# Binder substitutions against a Bacillaceae bis(5'-nucleosyl)-tetraphosphatase

A methionine on one of the target's helices anchored a hydrophobic patch, covered by a loop and the third helix of a 94-residue minibinder. The target was a symmetrical bis(5'-nucleosyl)-tetraphosphatase from Bacillaceae, possibly one domain of it. All structures and binding effects described here were computed, and nothing was measured.

Target sequence: MYSLKQAEAFVAPKLTEARMTHTLGVVETAVELAERYSEDKDKTAFAAMLHDCAKCIPPDEQKQYMLDHNIGHDLLHFHHNTWHAVVGADLVRTQFAIEDDRVLYAIRYHTTGRQGMTTLEKIIFLADYIEPNRKFDGVDDVRDLAEKSLDAAIIKAMANTITMLVNTHQTVVPDTFFAYNDVLFQRKSKV

Starting binder: DNKEEAKEKTKEIDRLAEELLKRFENGEIDLDELKEEFNEISLKYGDFKDMFLPPLTVTDFLPVYVFMFGNDDSYSKMYKKLEKIREIIAELSQ

Folding the sequences together gives this model.
């Protein structure tokens, strides 16, 4: 049972006002994408509402949680901005007794992507990138693509991300390259 | 103008961080109070990043900011002050 009301009640006391505003924007955007690309709207809204539930937890506490629960070892050596998705997915699994990996993976991989993303995972990743409160340069180009092709929008967003990290000499989590390549291969196979 | 709004937000965060650091240096607050108030400022910085910077997996956004907005001292000044407070907390918490 994917109750949006229960999800909101869980996450709202954990987020700042601005972060909650972002979250509601992601929910709105993700549901629109779910309608457009034939995904389960209830699962989508639920995952979107919860995707940042660990975001406001201090980084040291997120790290300790990951160590205590033996999760996210592949990301401990990367920037702590990757950790909240790991912690958040585990909090959601426990709080809501979720056994459906699709919802949990949509939260777990919303920052980096992964090879083999489901439609739900793609939607949450993209909604987080393009939701209405985002004001960074290049976001409108991705929004325009999102209206026409889920995969094209994701390819553009990941290309922007990889290019920015390379141009600023910062590490790229391997999953992001694997995700980019995988979606690109899928798009080429459709042509 | 998103660039001017971003600049105004960085100045606001810088002012809050400056006030906090002064109060600590003047003995008006202790280490526990410094940690608590710094956490609040860190959340405001996180909210700024979410709005004005792309959702990247990095922690050092100075090169990203410079790449997107050009060389603007407001972000660098704010960021260095946040790092200074973080270093003080780390040293005194040992």
């Amino acid at each position: 049972m994917y109750s949006l009301k229960q999800a909101e009640a869980f996450v709202a006391p954990k987020l700042t006002e601005a972060r909650m505003t972002h979250t509601l924007g992601v929910v709105e955007t993700a549901v629109e994408l779910a309608e457009r690309y034939s995904e389960d709207k209830d699962k989508t809204a639920f995952a979107a509402m919860l995707h940042d539930c660990a975001k406001c937890i201090p980084p040291d506490e997120q790290k300790q949680y990951m160590l205590d629960h033996n999760i996210g070892h592949d990301l401990l050596h990367f920037h702590h901005n990757t950790w909240h998705a790991v912690v958040g997915a585990d909090l959601v699994r426990t709080q809501f007794a979720i056994e459906d990996d699709r919802v949990l993976y949509a939260i777990r991989y919303h920052t980096t992507g992964r090879q083999g993303m489901t439609t739900l995972e793609k939607i949450i990743f993209l909604a987080d990138y393009i939701e209405p409160n985002r004001k960074f340069d290049g976001v409108d180009d991705v929004r325009d693509l999102a209206e026409k092709s889920l995969d094209a929008a994701i390819i553009k967003a990941m290309a922007n991300t990889i290019t920015m990290l390379v141009n600023t000499h910062q590490t790229v989590v391997p999953d992001t390259f694997f995700a980019y390549n995988d979606v690109l291969f899928q798009r080429k196979s459709k042509v | 103008d998103n660039k001017e709004e971003a600049k105004e937000k960085t100045k606001e965060i810088d002012r809050l961080a400056e006030e906090l650091l002064k109060r600590f240096e003047n003995g008006e607050i202790d280490l526990d109070e410094l940690k608590e108030e710094f956490n609040e400022i860190s959340l405001k910085y996180g909210d700024f990043k979410d709005m004005f910077l792309p959702p990247l997996t990095v922690t050092d956004f100075l090169p990203v900011y410079v790449f997107m907005f050009g060389n603007d001292d407001s972000y660098s000044k704010m960021y260095k002050k946040l790092e200074k407070i973080r270093e003080i907390i780390a040293e005194l918490s040992q």

That methionine was target M164. The binder's loop also ran past target H79, T82 and Y129, while its second helix lay along target T16, A18 and R19. Each step modified the baseline, the best design up to that point.

## Step 1: N39H/G46D/D50L

In the binder's second helix, N39 grazed target P58 and G46 grazed target R19. D50 formed a salt bridge with R19 and a backbone hydrogen bond to target R134.

Together the substitutions were predicted to be beneficial and became the baseline. H39 packed on P58 and hydrogen-bonded to the target's C56 backbone, while D46 made only glancing contact. L50 kept the backbone bond and lay against target R19 and H22. Added packing may have outweighed the lost salt bridge, but no substitution could be credited individually.

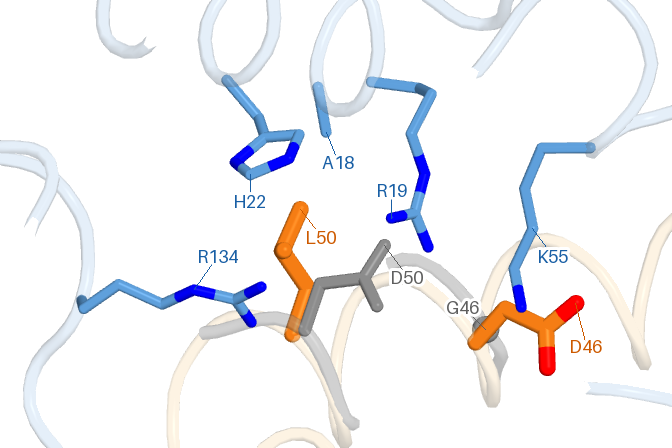
D50L and G46D near target R19, H22 and R134, with old side chains in gray, new ones in orange and target residues in blue. Dashes in these pictures mark polar contacts in a single prediction; the text follows the consensus of the predictions, so the two can differ.

## Step 2: F52H

Binder F52, in the second helix, only brushed target F136. The change was predicted to be neutral, and the baseline stood. Histidine made equally little contact, suggesting that this side chain contributed little, although binder M51 and M68 lost contacts with the target.

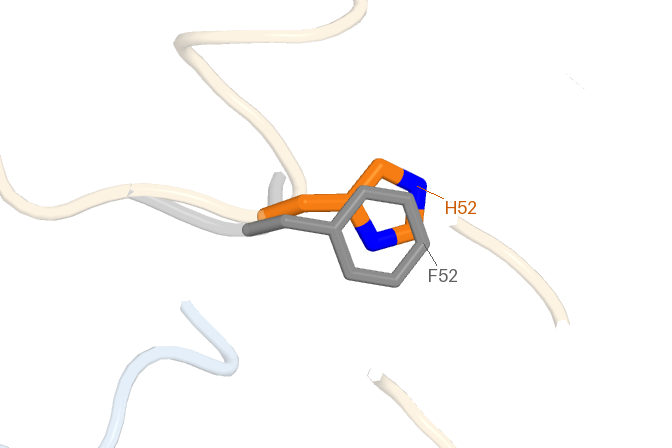
F52H, with no target residue close enough to be drawn.

## Step 3: P55Q

P55, in the binder's loop, nestled against target Y129, R134 and F136. Glutamine here was predicted to be deleterious and was rejected. It skimmed several residues without settling on any. Proline's compact, nonpolar ring probably suited the aromatic surface better and helped hold the loop's shape.

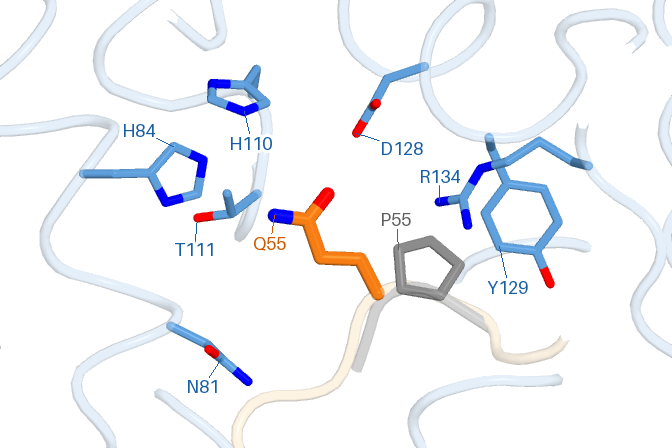
P55Q among target N81, H110, Y129 and R134.

## Step 4: F61W

F61, in the binder's third helix, lightly touched target N81. Tryptophan was predicted to be beneficial and joined the baseline.

W61 had no steady target contact. Binder T59 gained a backbone hydrogen bond to target Q170, while binder N2 and P63 lost contacts. These shifts did not explain the gain.

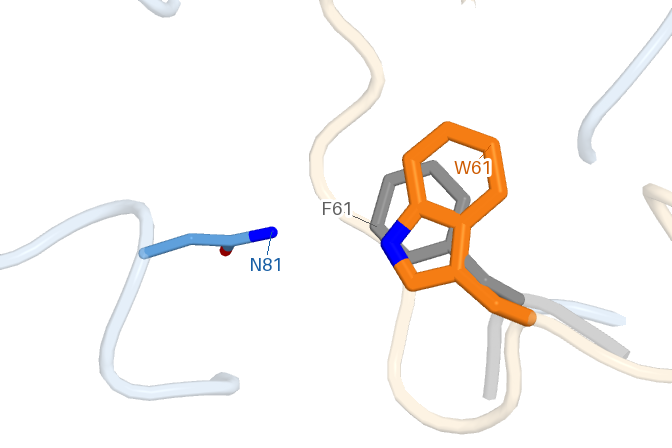
F61W beside target N81.

## Step 5: V58P

Binder V58, in the loop, rested on target L165 and Q170. The prediction for proline was deleterious, so valine stayed.

Proline packed on target H79 and Q170 but left L165, and binder H39 and L43 lost their hold around target C56. Its ring may have constrained the loop unfavorably, and it removed a backbone NH available for hydrogen bonding.

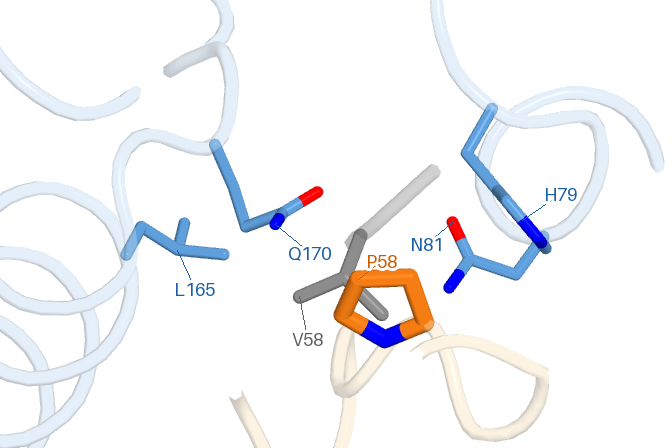
V58P with target H79, N81, L165 and Q170.

## Step 6: T57Q

T57, also in the binder's loop, packed against target T82. This substitution was predicted to be beneficial and was carried forward.

Q57 packed on target T82 and T111, hydrogen-bonded to the T111 backbone and to T176, and used its own backbone to bond with H79. Binder V58 and T59 gained hydrogen bonds to target N81 and H79, respectively, though T59 lost its bond to Q170. The longer side chain apparently reached polar partners beyond threonine's range and steadied the loop.

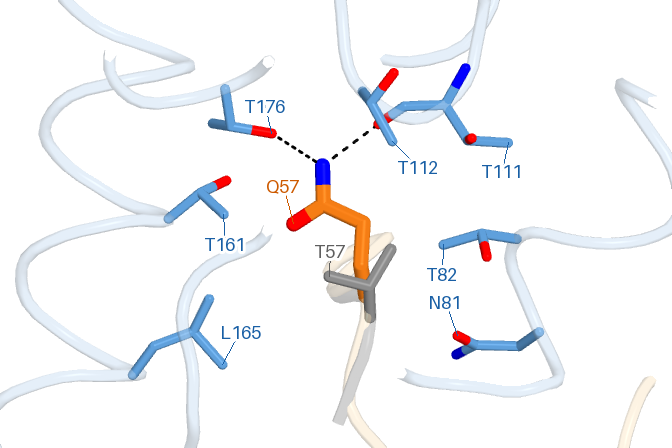
T57Q among target N81, T82, T111 and T176.

## Step 7: L43R/D46M/L50I

Along the binder's second helix, L43 covered target T16 and C56, D46 brushed R19, and L50 lay on R19 and H22. The combination was predicted to be deleterious and was dropped.

R43 barely reached target E17, M46 remained peripheral, and I50 added packing on A18. Binder H39 and D47 lost hydrogen bonds. Giving up leucine's nonpolar contact at position 43 was a plausible cause, though it was not isolated.

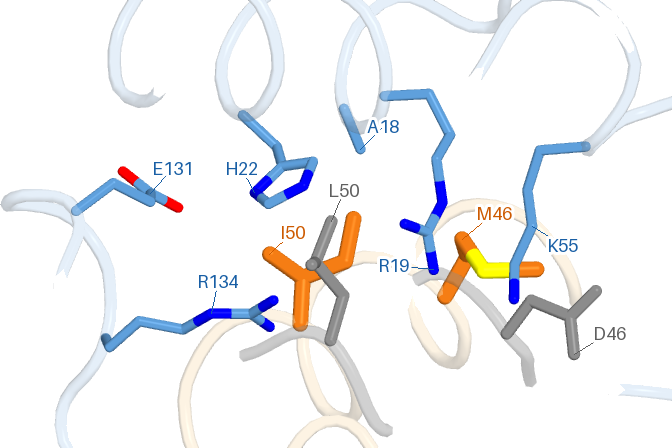
L50I and D46M near target A18, R19, H22 and K55.

## Step 8: M51V/Q57L/T59G

Binder M51, in the second helix, grazed target K135. In the loop, Q57 bonded to target H79, T111 and T176, and T59 bonded to H79 and packed on H80.

A strongly deleterious effect was predicted, leaving the baseline unchanged. The variant could not be placed reliably on the target, so its contacts were unknown. Removing two polar side chains and adding a flexible glycine may have unsettled the loop.

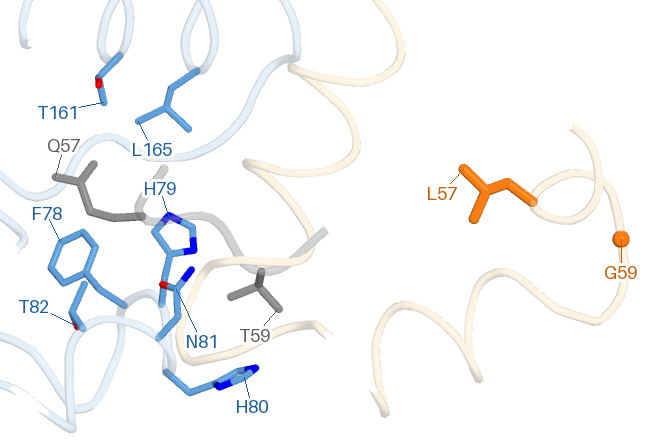
Q57L and T59G, laid onto the earlier design's pose, near target H79, H80 and T82.

## Step 9: M51V/L56V/Q57L

Binder M51 had little contact with target K135, and Q57 held its hydrogen bonds. L56, in the loop, packed on target T161 and M164 and bonded to N81 through its backbone.

This set was predicted to be deleterious and was not kept. V51 gained packing and a backbone bond with K135, while V56 retained its packing but lost the N81 bond. L57 lay among target N81, T82, T111 and T112 without hydrogen bonding. The missing loop bonds probably outweighed the gains.

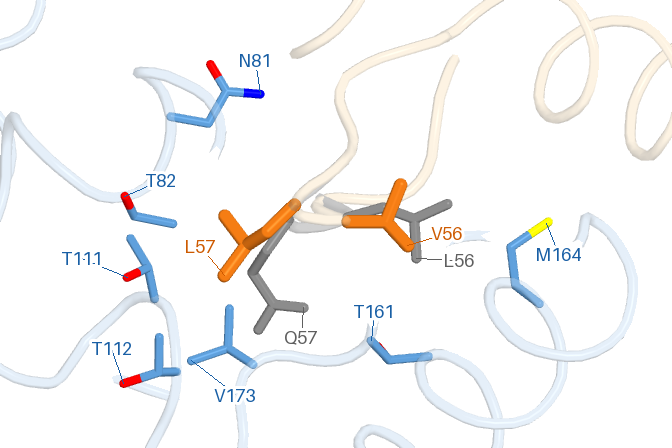
Q57L and L56V with target T82, T111, T161 and M164.

## Step 10: L50I/V58L/F67Y

Binder L50 rested on target R19 and H22, and V58 on L165 and Q170. F67, in the third helix, covered target M164, N167 and T168.

The three together were predicted to be deleterious, and the baseline held. Each added a contact: I50 with A18, L58 with H79, and Y67 through a hydrogen bond to N167. However, binder H39 and L43 lost contact with target C56, so local gains may have come at the expense of the overall fit.

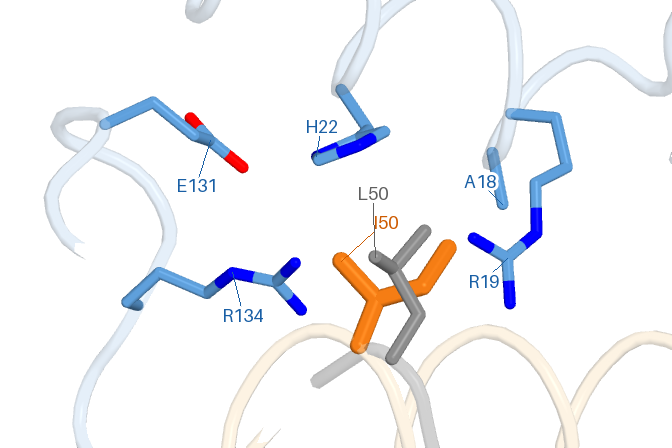
L50I near target A18, R19, H22 and R134.

## Step 11: T59A

Binder T59 hydrogen-bonded to target H79 through both side chain and backbone, and packed on H80. Alanine was predicted to be deleterious and was discarded.

A59 merely packed on H79, and binder H39 and L43 again lost contacts. Threonine's hydroxyl probably helped fasten the loop to this histidine.

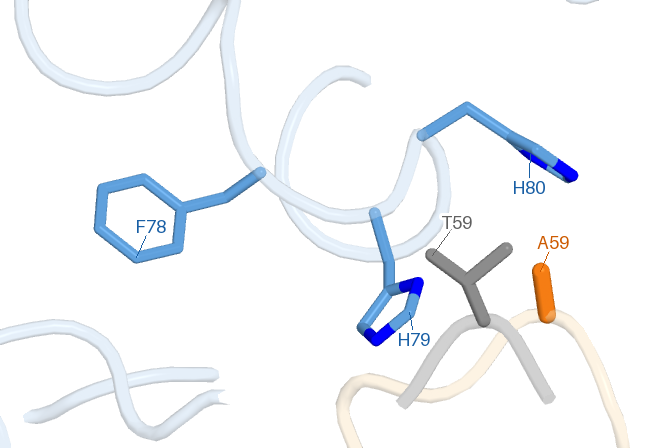
T59A beside target F78, H79 and H80.

## Step 12: Q57L

Binder Q57 linked target H79, T111 and T176 by hydrogen bonds. Leucine alone was predicted to be strongly deleterious, and glutamine stayed.

L57 packed on target N81, T82 and T111 but made none of those bonds, and binder L56, V58 and T59 lost backbone bonds too. Packing apparently could not replace the amide. The contacts did not clearly explain why the penalty was smaller in step 9.

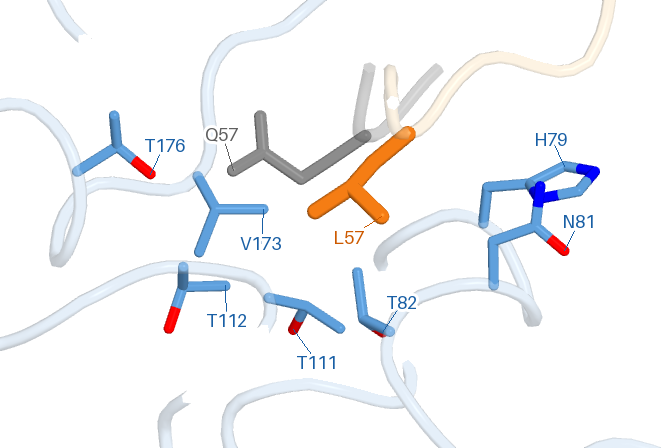
Q57L among target N81, T82, T111 and T176.

## Step 13: D47N/Q57F/V58Y

D47, in the binder's second helix, hydrogen-bonded to target T16 and packed on T16 and A18. Binder Q57 bonded to target T111 and T176, and V58 bonded to N81 through its backbone.

The prediction was strongly deleterious, and none of the substitutions was retained. N47 only grazed A18, and Y58 lost the N81 bond. F57 packed widely but lacked the side-chain hydrogen bonds. This fitted a need for polar partners at position 57, although the effects could not be separated.

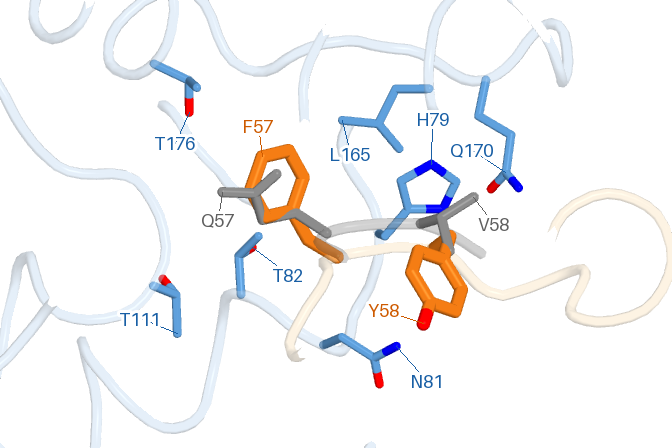
Q57F and V58Y near target H79, T82, L165 and Q170.

## Step 14: Q57E

The amide of binder Q57 bonded to target T176 and the T111 backbone. Its replacement with glutamate was predicted to be deleterious and was rejected.

E57 kept only the packing on target T82. Despite its similar shape, charged glutamate cannot donate a hydrogen bond to a backbone carbonyl, and partly burying its charge was probably costly.

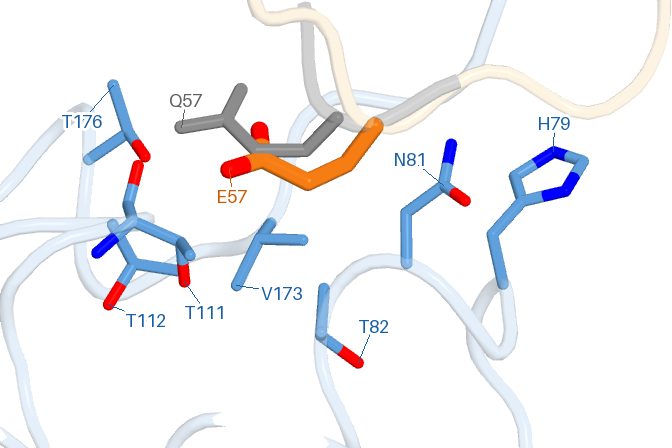
Q57E among target H79, T82, T111 and T176.

## Step 15: L50M/M51S/M68Q

Binder L50 packed on target R19 and H22, M51 skimmed K135, and M68, in the third helix, lay on M164. These changes were predicted to be deleterious and were not adopted.

M50 added contact with target A18, and S51 made a backbone bond with K135. Q68 left M164 for the target's D137, while binder V64 and F67 lost some packing. Thinner coverage of the hydrophobic patch may have been responsible, but M68Q was not tried alone.

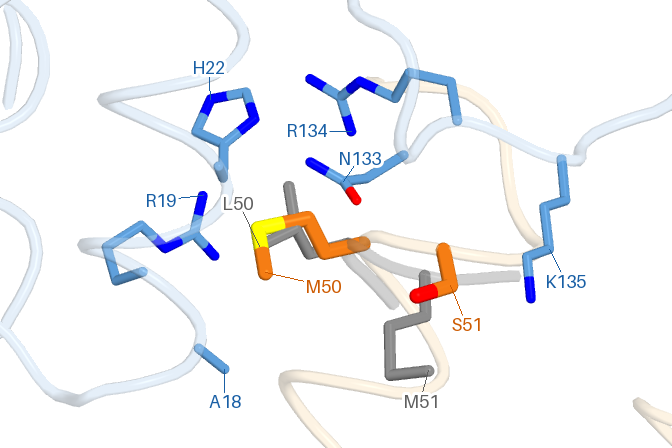
L50M and M51S near target R19, H22, R134 and K135.

## The resulting design: N39H/G46D/D50L/T57Q/F61W

The best design combined steps 1, 4 and 6. It was predicted to be strongly beneficial relative to the start, with a confidently modelled interface.

Final binder: DNKEEAKEKTKEIDRLAEELLKRFENGEIDLDELKEEFHEISLKYDDFKLMFLPPLQVTDWLPVYVFMFGNDDSYSKMYKKLEKIREIIAELSQ

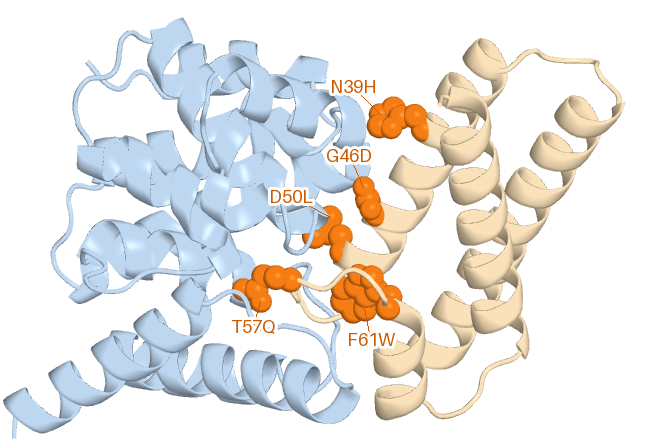
The final complex, with the target in pale blue, the binder in pale orange and side chains that differ from the start as orange spheres.

## What the predictions favor

The predictions favored a binder loop that fitted closely and satisfied the target's polar groups. Position 57 called for a long, neutral amide reaching target T111 and T176: glutamine outperformed threonine, leucine and glutamate. Single substitutions also supported proline at binder position 55 against target Y129 and F136, valine over proline at 58, and threonine at 59 beside target H79. Tryptophan was preferred at 61 for unclear reasons.

Evidence for the flanks came from modelled contacts and combined substitutions. It favored nonpolar binder side chains at 56, 64, 67 and 68 over target M164. In the binder's second helix, it favored H39 and L43 near target C56, D47 at target T16, and L50 on target R19 and H22.

The changes to avoid were those that traded the loop's hydrogen bonds for bulk or charge. Several unfavorable variants also loosened the contact around target C56, and extra contacts at one position often failed to improve the prediction for the whole interface.